Engineer: The target is a DUF86 domain-containing protein from Bacteroidales, and the design is an 86-residue minibinder.

Target sequence: MESTLKEEILDKFLQLSESISIIEDRCKNIQNVDDFLLSPWGMTVLDACIMRIQVIGETIKAIDDKTQRSFFKDYPQVPWAKVIGLRNIISHEYANIDYEIIWVVITKHLPPLKETVENIIKDLS

Starting binder: GKEDLKQEALALLQEAIDINEEIIAKPPEGSSRKIKNAVKGLYNEVAAADESATDAYYREIITMGKKLIHYLKLRLKRVEAALAAQ

Predicted starting complex, target first:
């Protein structure tokens, strides 16, 4: 892999790790969807998390495109196409988003994604 | 002006309260009681707001109210569908 491409990809994976860490930090005192809805602050946190999930999907798609869809084959433990698909759902169906689905993404799907992203960062460093 | 924004904010919070009370009245009861207490508290805060409250403050509450109504309407539909299936 060319040195310039490797540097671009590494930078994008660092952004992914940061985005996931930000979501985790913002949600550390949230136990369920209702907790987001108790205040204007909680609603702002929920909106920020939704936007970060969309950015995560966009970043993964950009990596997949730049590597001609070959890089993620080495990391089959993550359903990369499904994560990319969340970007489309959020952008096209934002007014109808089910916040319970967002909560499942945050609590069940982001932690194993972060672990794999951190392993990728180690492999590229 | 600000009085129009204040009245819109109060109307949206009242609508959210009404939808949530309909959810609470249906079995099984749940975490909607936390929402009840929080939204009623916010309603009272907005009603008591004085001249120092800004347009931005009221617009933030209006935005929250619209999102809360959307979520509560979805929850109400799910509760009604579950009851109809019994």
């Amino acid at each position: 892999m060319e040195s310039t491409l490797k540097e671009e990809i590494l930078d994008k994976f660092l952004q992914l790790s940061e985005s996931i860490s930000i979501i985790e930090d913002r949600c550390k005192n949230i136990q369920n969807v209702d907790d987001f809805l108790l205040s204007p602050w909680g609603m702002t946190v929920l909106d920020a998390c939704i936007m970060r999930i969309q950015v995560i999907g966009e970043t993964i798609k950009a990596i997949d495109d730049k590597t001609q869809r070959s890089f993620f084959k080495d990391y089959p433990q993550v359903p990369w196409a499904k994560v990319i698909g969340l970007r489309n759902i959020i952008s096209h169906e934002y007014a109808n988003i089910d916040y319970e689905i967002i909560w499942v993404v945050i609590t069940k799907h982001l932690p194993p994604l972060k672990e794999t992203v951190e392993n990728i960062i180690k492999d590229l460093s | 002006g600000k009085e129009d924004l204040k009245q819109e904010a109060l109307a949206l919070l009242q609508e959210a309260i009404d939808i949530n009370e309909e959810i609470i009245a249906k079995p099984p009861e749940g975490s909607s009681r936390k929402i009840k207490n929080a939204v009623k508290g916010l309603y009272n805060e907005v009603a008591a707001a004085d001249e120092s409250a800004t347009d931005a403050y009221y617009r933030e509450i209006i935005t929250m109210g619209k999102k809360l109504i959307h979520y509560l309407k979805l929850r109400l539909k799910r509760v009604e569908a579950a009851l109809a299936a019994q």

What is the site like?

Analyst: It spans helices and loops, mixing the target's nonpolar Leu37, Leu38, Pro40 and Met43 and aromatic Tyr99 with its acidic Asp34, Asp35, Asp47, Asp98 and Glu100. Binder helices 2 and 3 face it. All structures and binding effects here are computed, not measured.

Engineer: Take Lys67 to Tyr with Tyr71 to Leu, in binder helix 3. Lys67 touches target Met43 and pairs with Asp47. Tyr71 lies against target Val33, Leu37 and Tyr99, and hydrogen-bonds to Asp34 and Glu100.

Analyst: The mutant ranks far worse than the start, which remains the parent, meaning the best design so far. No reliable pose emerges. Losing polar partners for the target's acids may matter, but neither mutation can be blamed alone.

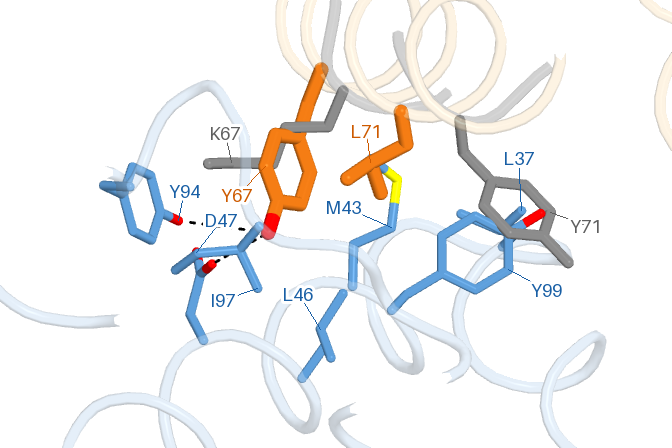
Lys67 to Tyr and Tyr71 to Leu near target Leu37, Asp47 and Tyr99, with old side chains gray, new ones orange and target residues blue. Throughout, dashed lines are the polar contacts of just the one model drawn; a bond that most other predictions lack is treated as absent in the text.

Engineer: What about Ile35 to Leu with Tyr71 to His? Ile35, in helix 2, rests against target Asp34, which Tyr71 also contacts.

Analyst: This scores far above the parent and replaces it. Leu35 touches target Leu38 as well as Asp34. His71 sits against target Val33, Leu37, Tyr99 and Glu100, keeping the hydrogen bond to Asp34. Binder Leu42 loses target Pro40. Leucine's different branching and the smaller ring may fit better, though their contributions cannot be separated here.

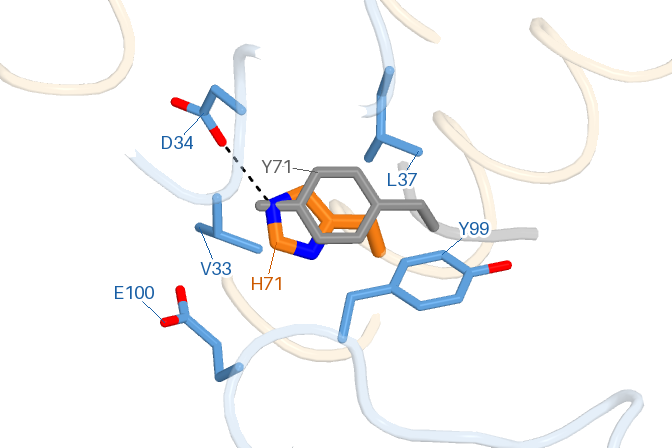
Tyr71 to His among target Val33, Asp34, Leu37, Tyr99 and Glu100.

Engineer: In this parent, Arg75 of helix 3 forms salt bridges with target Asp34 and Glu100. How does Arg75 to His fare?

Analyst: It is predicted to be strongly deleterious. His75 makes no lasting target contact, while binder Lys67 loses target Tyr99 and binder His71 loses target Glu100. Histidine is probably too short, and too seldom charged, to span those acids.

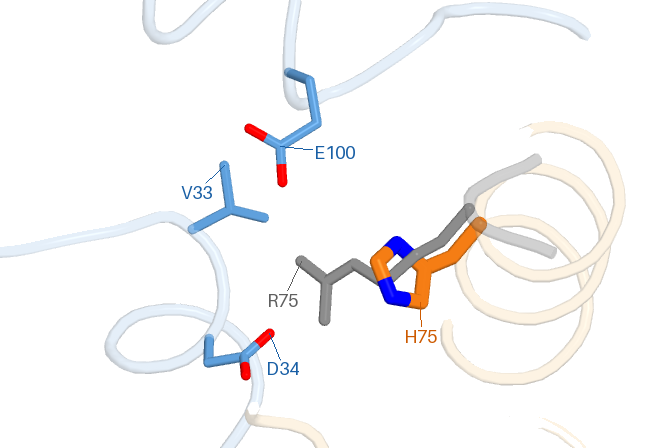
Arg75 to His near target Asp34 and Glu100.

Engineer: And Lys67 to Gln? The lysine now lies along target Leu37, Met43 and Tyr99 and pairs with Asp47.

Analyst: That is expected to hurt badly. Gln67 touches target Met43 and hydrogen-bonds to Asp47 and Tyr99. Neutral hydrogen bonds apparently cannot replace the salt bridge and the packing along lysine's stem.

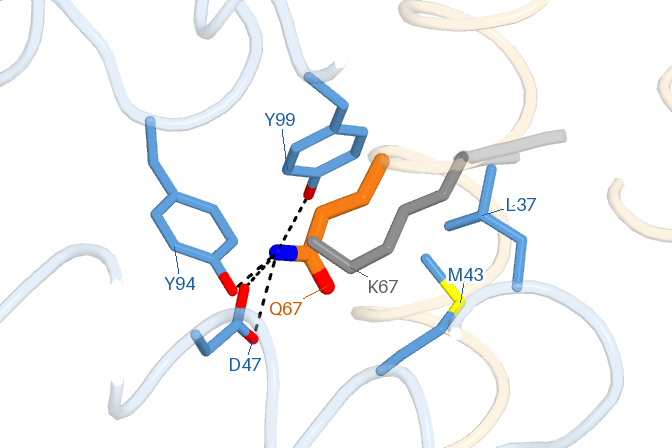
Lys67 to Gln beside target Met43, Asp47 and Tyr99.

Engineer: Consider His71 to Lys with Leu74 to His, both in helix 3. His71 bonds to target Asp34 beside Leu37 and Tyr99, and Leu74 touches target Asp98.

Analyst: The pair scores far below the parent. With no dependable pose, contacts cannot explain why. A flexible lysine may be a poor substitute for a ring, but either mutation could be responsible.

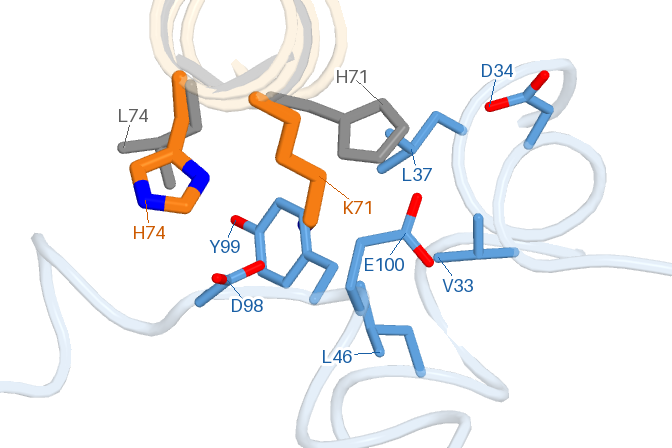
His71 to Lys and Leu74 to His, overlaid on the parent's pose, near target Asp34, Asp98 and Tyr99.

Engineer: Binder Leu68, in helix 3, meets target Leu37. What does Leu68 to Ala do?

Analyst: It is predicted to impair binding. Ala68 has no stable contact with the target, so a methyl group seems too small to maintain this hydrophobic pairing.

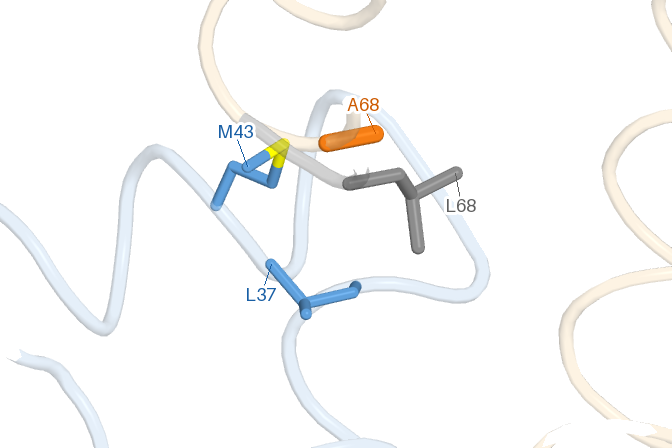
Leu68 to Ala near target Leu37 and Met43.

Engineer: How about Leu74 to Arg with Arg75 to Lys? Leu74 touches target Asp98, and Arg75 bridges target Asp34 and Glu100.

Analyst: The mutant ranks worse. Arg74 still touches target Asp98 and adds a hydrogen bond to the Asp98-bearing loop, at the backbone of Asn96, but Lys75 pairs only with Asp34. Binder His71 and Met64 also lose some packing. The missing bridge to target Glu100 may outweigh the gains, although neither mutation is isolated.

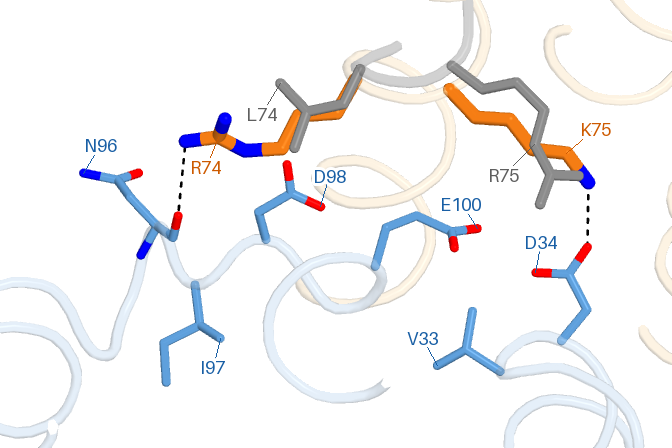
Leu74 to Arg and Arg75 to Lys near target Asp34, Asn96, Asp98 and Glu100.

Engineer: Back in helix 2, Leu35 rests on target Asp34 and Leu38. What happens with Leu35 to Arg?

Analyst: A large loss of binding is predicted. Arg35 keeps those contacts and forms a salt bridge with target Asp34, but binder His71 and Arg75 lose their bonds to that acid, and binder Ala38 loses target Leu38. The new charge seems to compete for a partner that is already engaged.

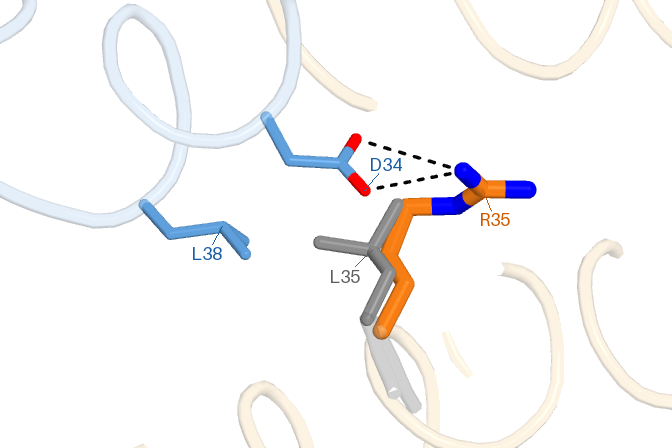
Leu35 to Arg beside target Asp34 and Leu38.

Engineer: Suppose the mutations are Leu35 to Met, at that same spot, and Met64 to Ala. Met64, in helix 3, covers target Leu37, Leu38, Ser39 and Met43.

Analyst: Together they rank far worse than the parent. Met35 adds contact with target Leu37, whereas Ala64 reaches only Met43. Lost packing at binder position 64 is a plausible cause, though the pair does not prove it.

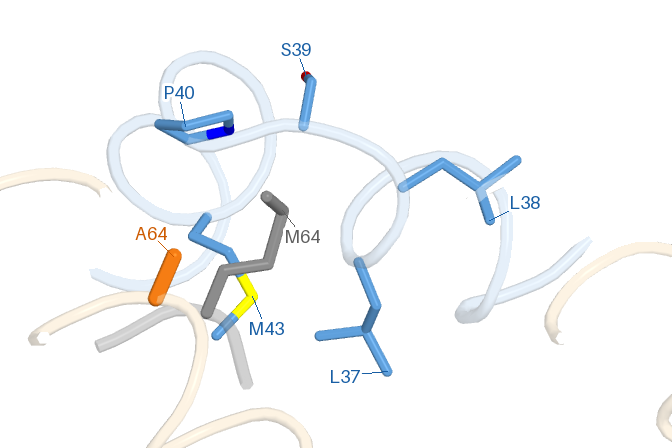
Met64 to Ala facing target Leu37, Leu38, Ser39, Pro40 and Met43.

Engineer: What of Lys36 to Tyr? That helix 2 lysine has no persistent target contact.

Analyst: It is predicted to be neutral, and the parent stays. Tyr36 does not engage the target either, which probably explains the indifference.

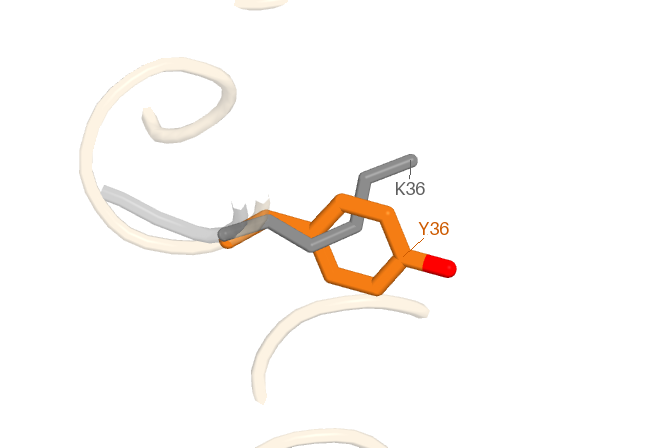
Lys36 to Tyr, with no target residue close enough to draw.

Engineer: Arg78, in helix 3, pairs with target Asp98 and touches Glu100. How does Arg78 to Glu compare?

Analyst: It scores far below the parent. Glu78 puts a negative charge close to target Asp98, likely turning attraction into repulsion. Binder Leu35 also loses contact with target Asp34.

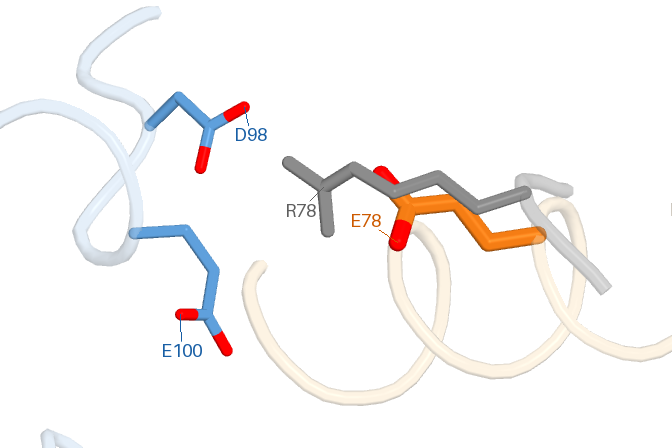
Arg78 to Glu near target Asp98 and Glu100.

Engineer: Take Thr63 to Ile with His71 to Phe. Thr63, in helix 3, only grazes target Met43. His71 hydrogen-bonds to target Asp34 amid Val33, Leu37, Tyr99 and Glu100.

Analyst: The combination is expected to hurt. Ile63 makes no lasting contact, and Phe71 keeps the ring's packing but cannot hydrogen-bond to target Asp34. Binder Leu35 and Lys67 lose some packing too. The ring's polarity may matter, but an effect of Ile63 cannot be excluded.

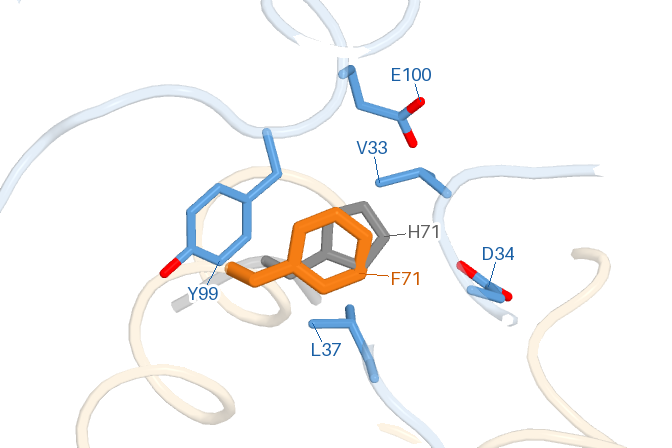
His71 to Phe among target Val33, Asp34, Leu37, Tyr99 and Glu100.

Engineer: And His70 to Asn? This helix 3 histidine touches target Asn96 and Tyr99 and hydrogen-bonds to the backbone of Ile97.

Analyst: That is predicted to be beneficial, and the mutant becomes the parent. Asn70 keeps the backbone bond and the contact with target Asn96, but leaves Tyr99. Binder Lys34 gains target Leu38, while binder His71 loses target Val33. A compact amide may suit the loop better, though the contacts offer no clear explanation.

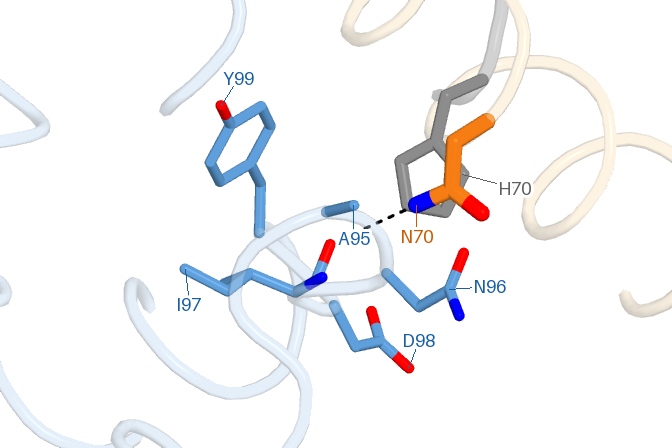
His70 to Asn beside target Ala95, Asn96, Ile97 and Tyr99.

Engineer: His71 now touches target Leu37, Tyr99 and Glu100 and bonds to Asp34. What does His71 to Tyr, the starting residue, do here?

Analyst: It ranks worse than the parent. Tyr71 adds contact with target Val33 and a hydrogen bond to Glu100, yet salt bridges disappear between binder Arg75 and target Glu100, and between binder Lys34 and target Asp35. Binder Met64 also loses target Ser39. The larger ring may gain its contacts at other residues' expense.

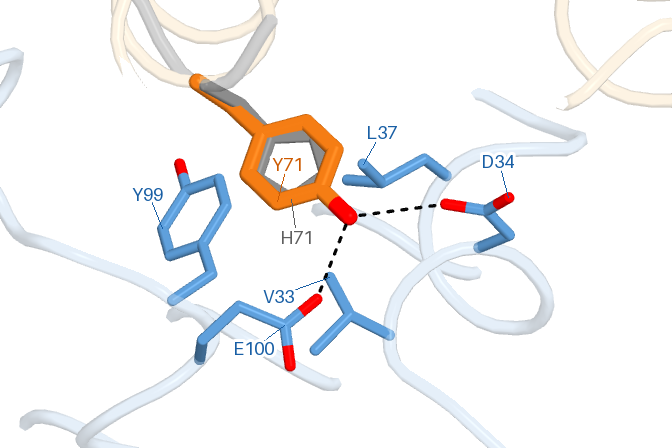
His71 to Tyr near target Val33, Asp34 and Glu100.

Engineer: What about Arg78 to Asn, where the arginine still pairs with target Asp98 and touches Glu100?

Analyst: The mutation is predicted to be deleterious. Asn78 holds no steady contact with the target. Since even a neutral replacement costs something, arginine's reach and charge appear useful in themselves.

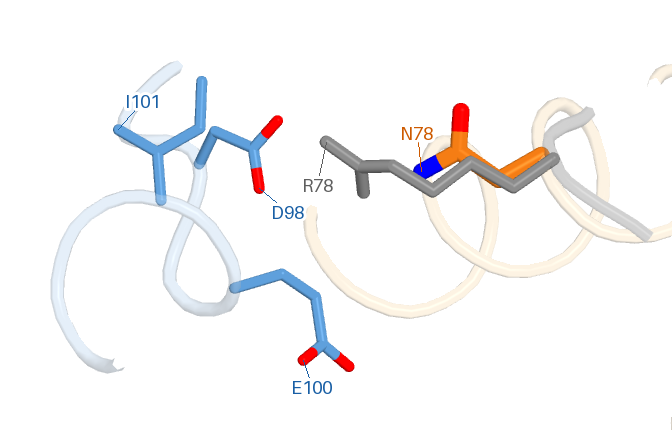
Arg78 to Asn near target Asp98, Glu100 and Ile101.

Engineer: In the current parent, Met64 lies against target Ser39, Pro40 and Met43. How does Met64 to Tyr fare?

Analyst: It is predicted to improve binding and is carried forward. Tyr64 keeps those contacts, reaches target Leu37 and hydrogen-bonds to its backbone. Binder Leu35 also gains contact with target Leu38. The ring probably covers this patch more fully while its hydroxyl anchors it.

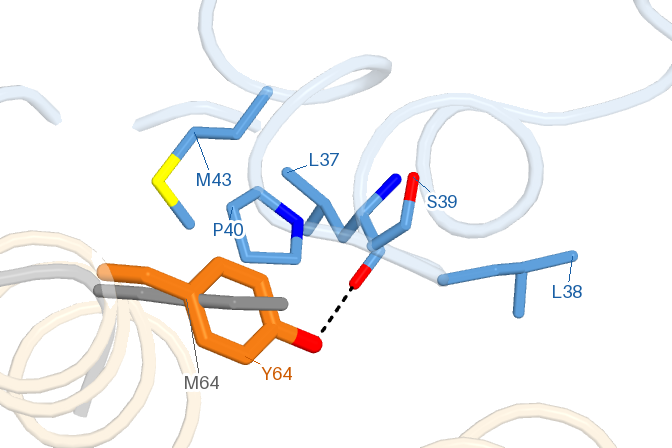
Met64 to Tyr against target Leu37, Ser39, Pro40 and Met43.

Engineer: And Lys67 to Arg? Here the lysine touches target Met43 and Tyr94 and pairs with Asp47.

Analyst: This scores below the new parent. Arg67 retains those interactions and adds target Ala95, so the contacts do not explain the drop. Perhaps its bulkier charged group fits less comfortably.

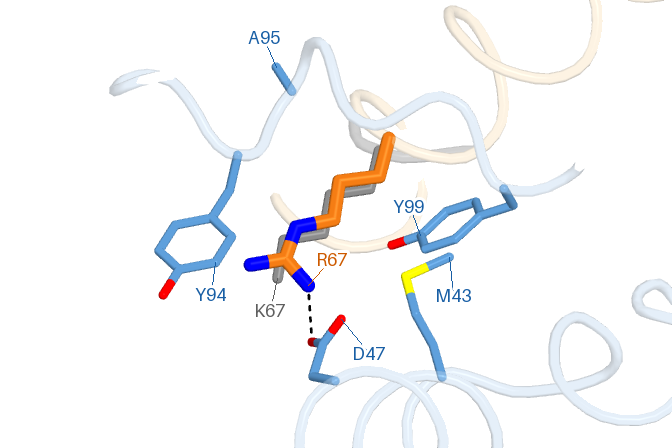
Lys67 to Arg near target Met43, Asp47, Tyr94 and Ala95.

Engineer: Consider Tyr64 to Asn. The tyrosine covers target Leu37, Ser39, Pro40 and Met43 and bonds to the Leu37 backbone.

Analyst: The mutant ranks far worse. Asn64 touches only target Met43. Binder Lys34 loses target Asp35 and Leu38, and binder Leu42 loses its contact with target Pro40, which is present in this parent. A short side chain likely leaves the patch uncovered and loosens the seating of helix 2.

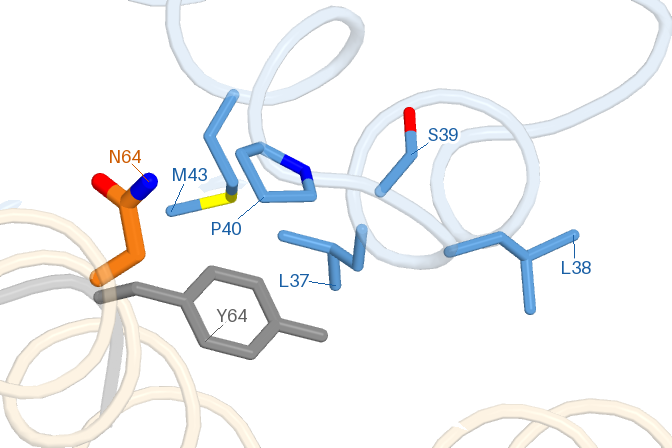
Tyr64 to Asn facing target Leu37, Ser39, Pro40 and Met43.

Engineer: What happens with Ala38 to Leu and Arg75 to Ala? Binder Ala38, in helix 2, touches target Leu38, and Arg75 bridges target Asp34 and Glu100.

Analyst: They are expected to hurt greatly, and no trustworthy pose results. Removing the arginine is a likely cause, given the histidine mutant there, but crowding at binder position 38 could contribute.

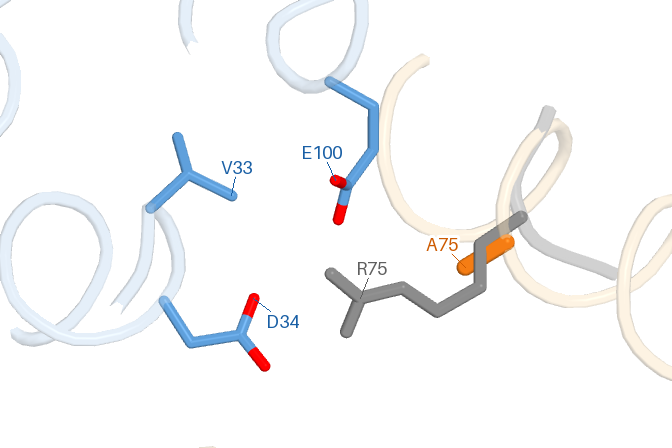
Arg75 to Ala near target Val33, Asp34 and Glu100.

Engineer: Which design ranks best overall?

Analyst: The one carrying Ile35 to Leu, Met64 to Tyr, His70 to Asn and Tyr71 to His. It scores far above the start, and its interface is predicted with confidence.

Final binder: GKEDLKQEALALLQEAIDINEEIIAKPPEGSSRKLKNAVKGLYNEVAAADESATDAYYREIITYGKKLINHLKLRLKRVEAALAAQ

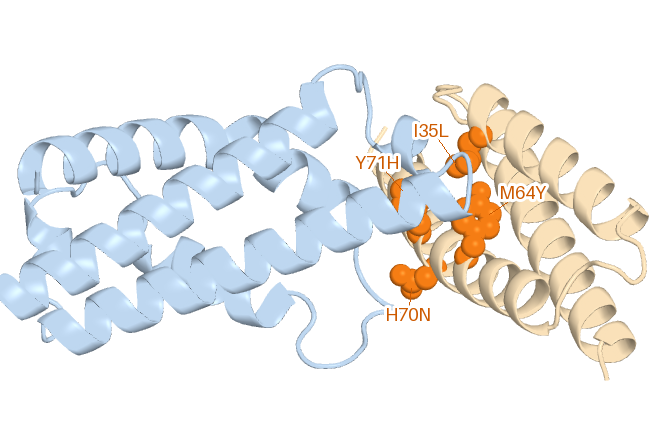
The whole final complex, with the target pale blue, the binder pale orange and side chains that differ from the start as orange spheres.

Engineer: So what does this target want from a binder?

Analyst: The predictions favor precisely placed positive charges along binder helix 3: Lys67 for target Asp47, Arg75 for target Asp34 and Glu100, and Arg78 for target Asp98. Shape seems to count alongside charge, since arginine ranks below lysine at position 67.

They also favor covering the target's patch from Leu37 to Met43, with a large, hydrogen-bonding Tyr64 supported by nonpolar Leu68 and Leu35 on the binder. Compact polar side chains are preferred nearby: binder Asn70 against the backbone of target Ala95 and Ile97, and binder His71 against target Leu37, Tyr99 and Glu100.

They disfavor small residues at binder positions 64 and 68, removing or reversing those positive charges, and an arginine at position 35 that appears to compete for target Asp34. An added contact is best judged together with the existing ones it may displace.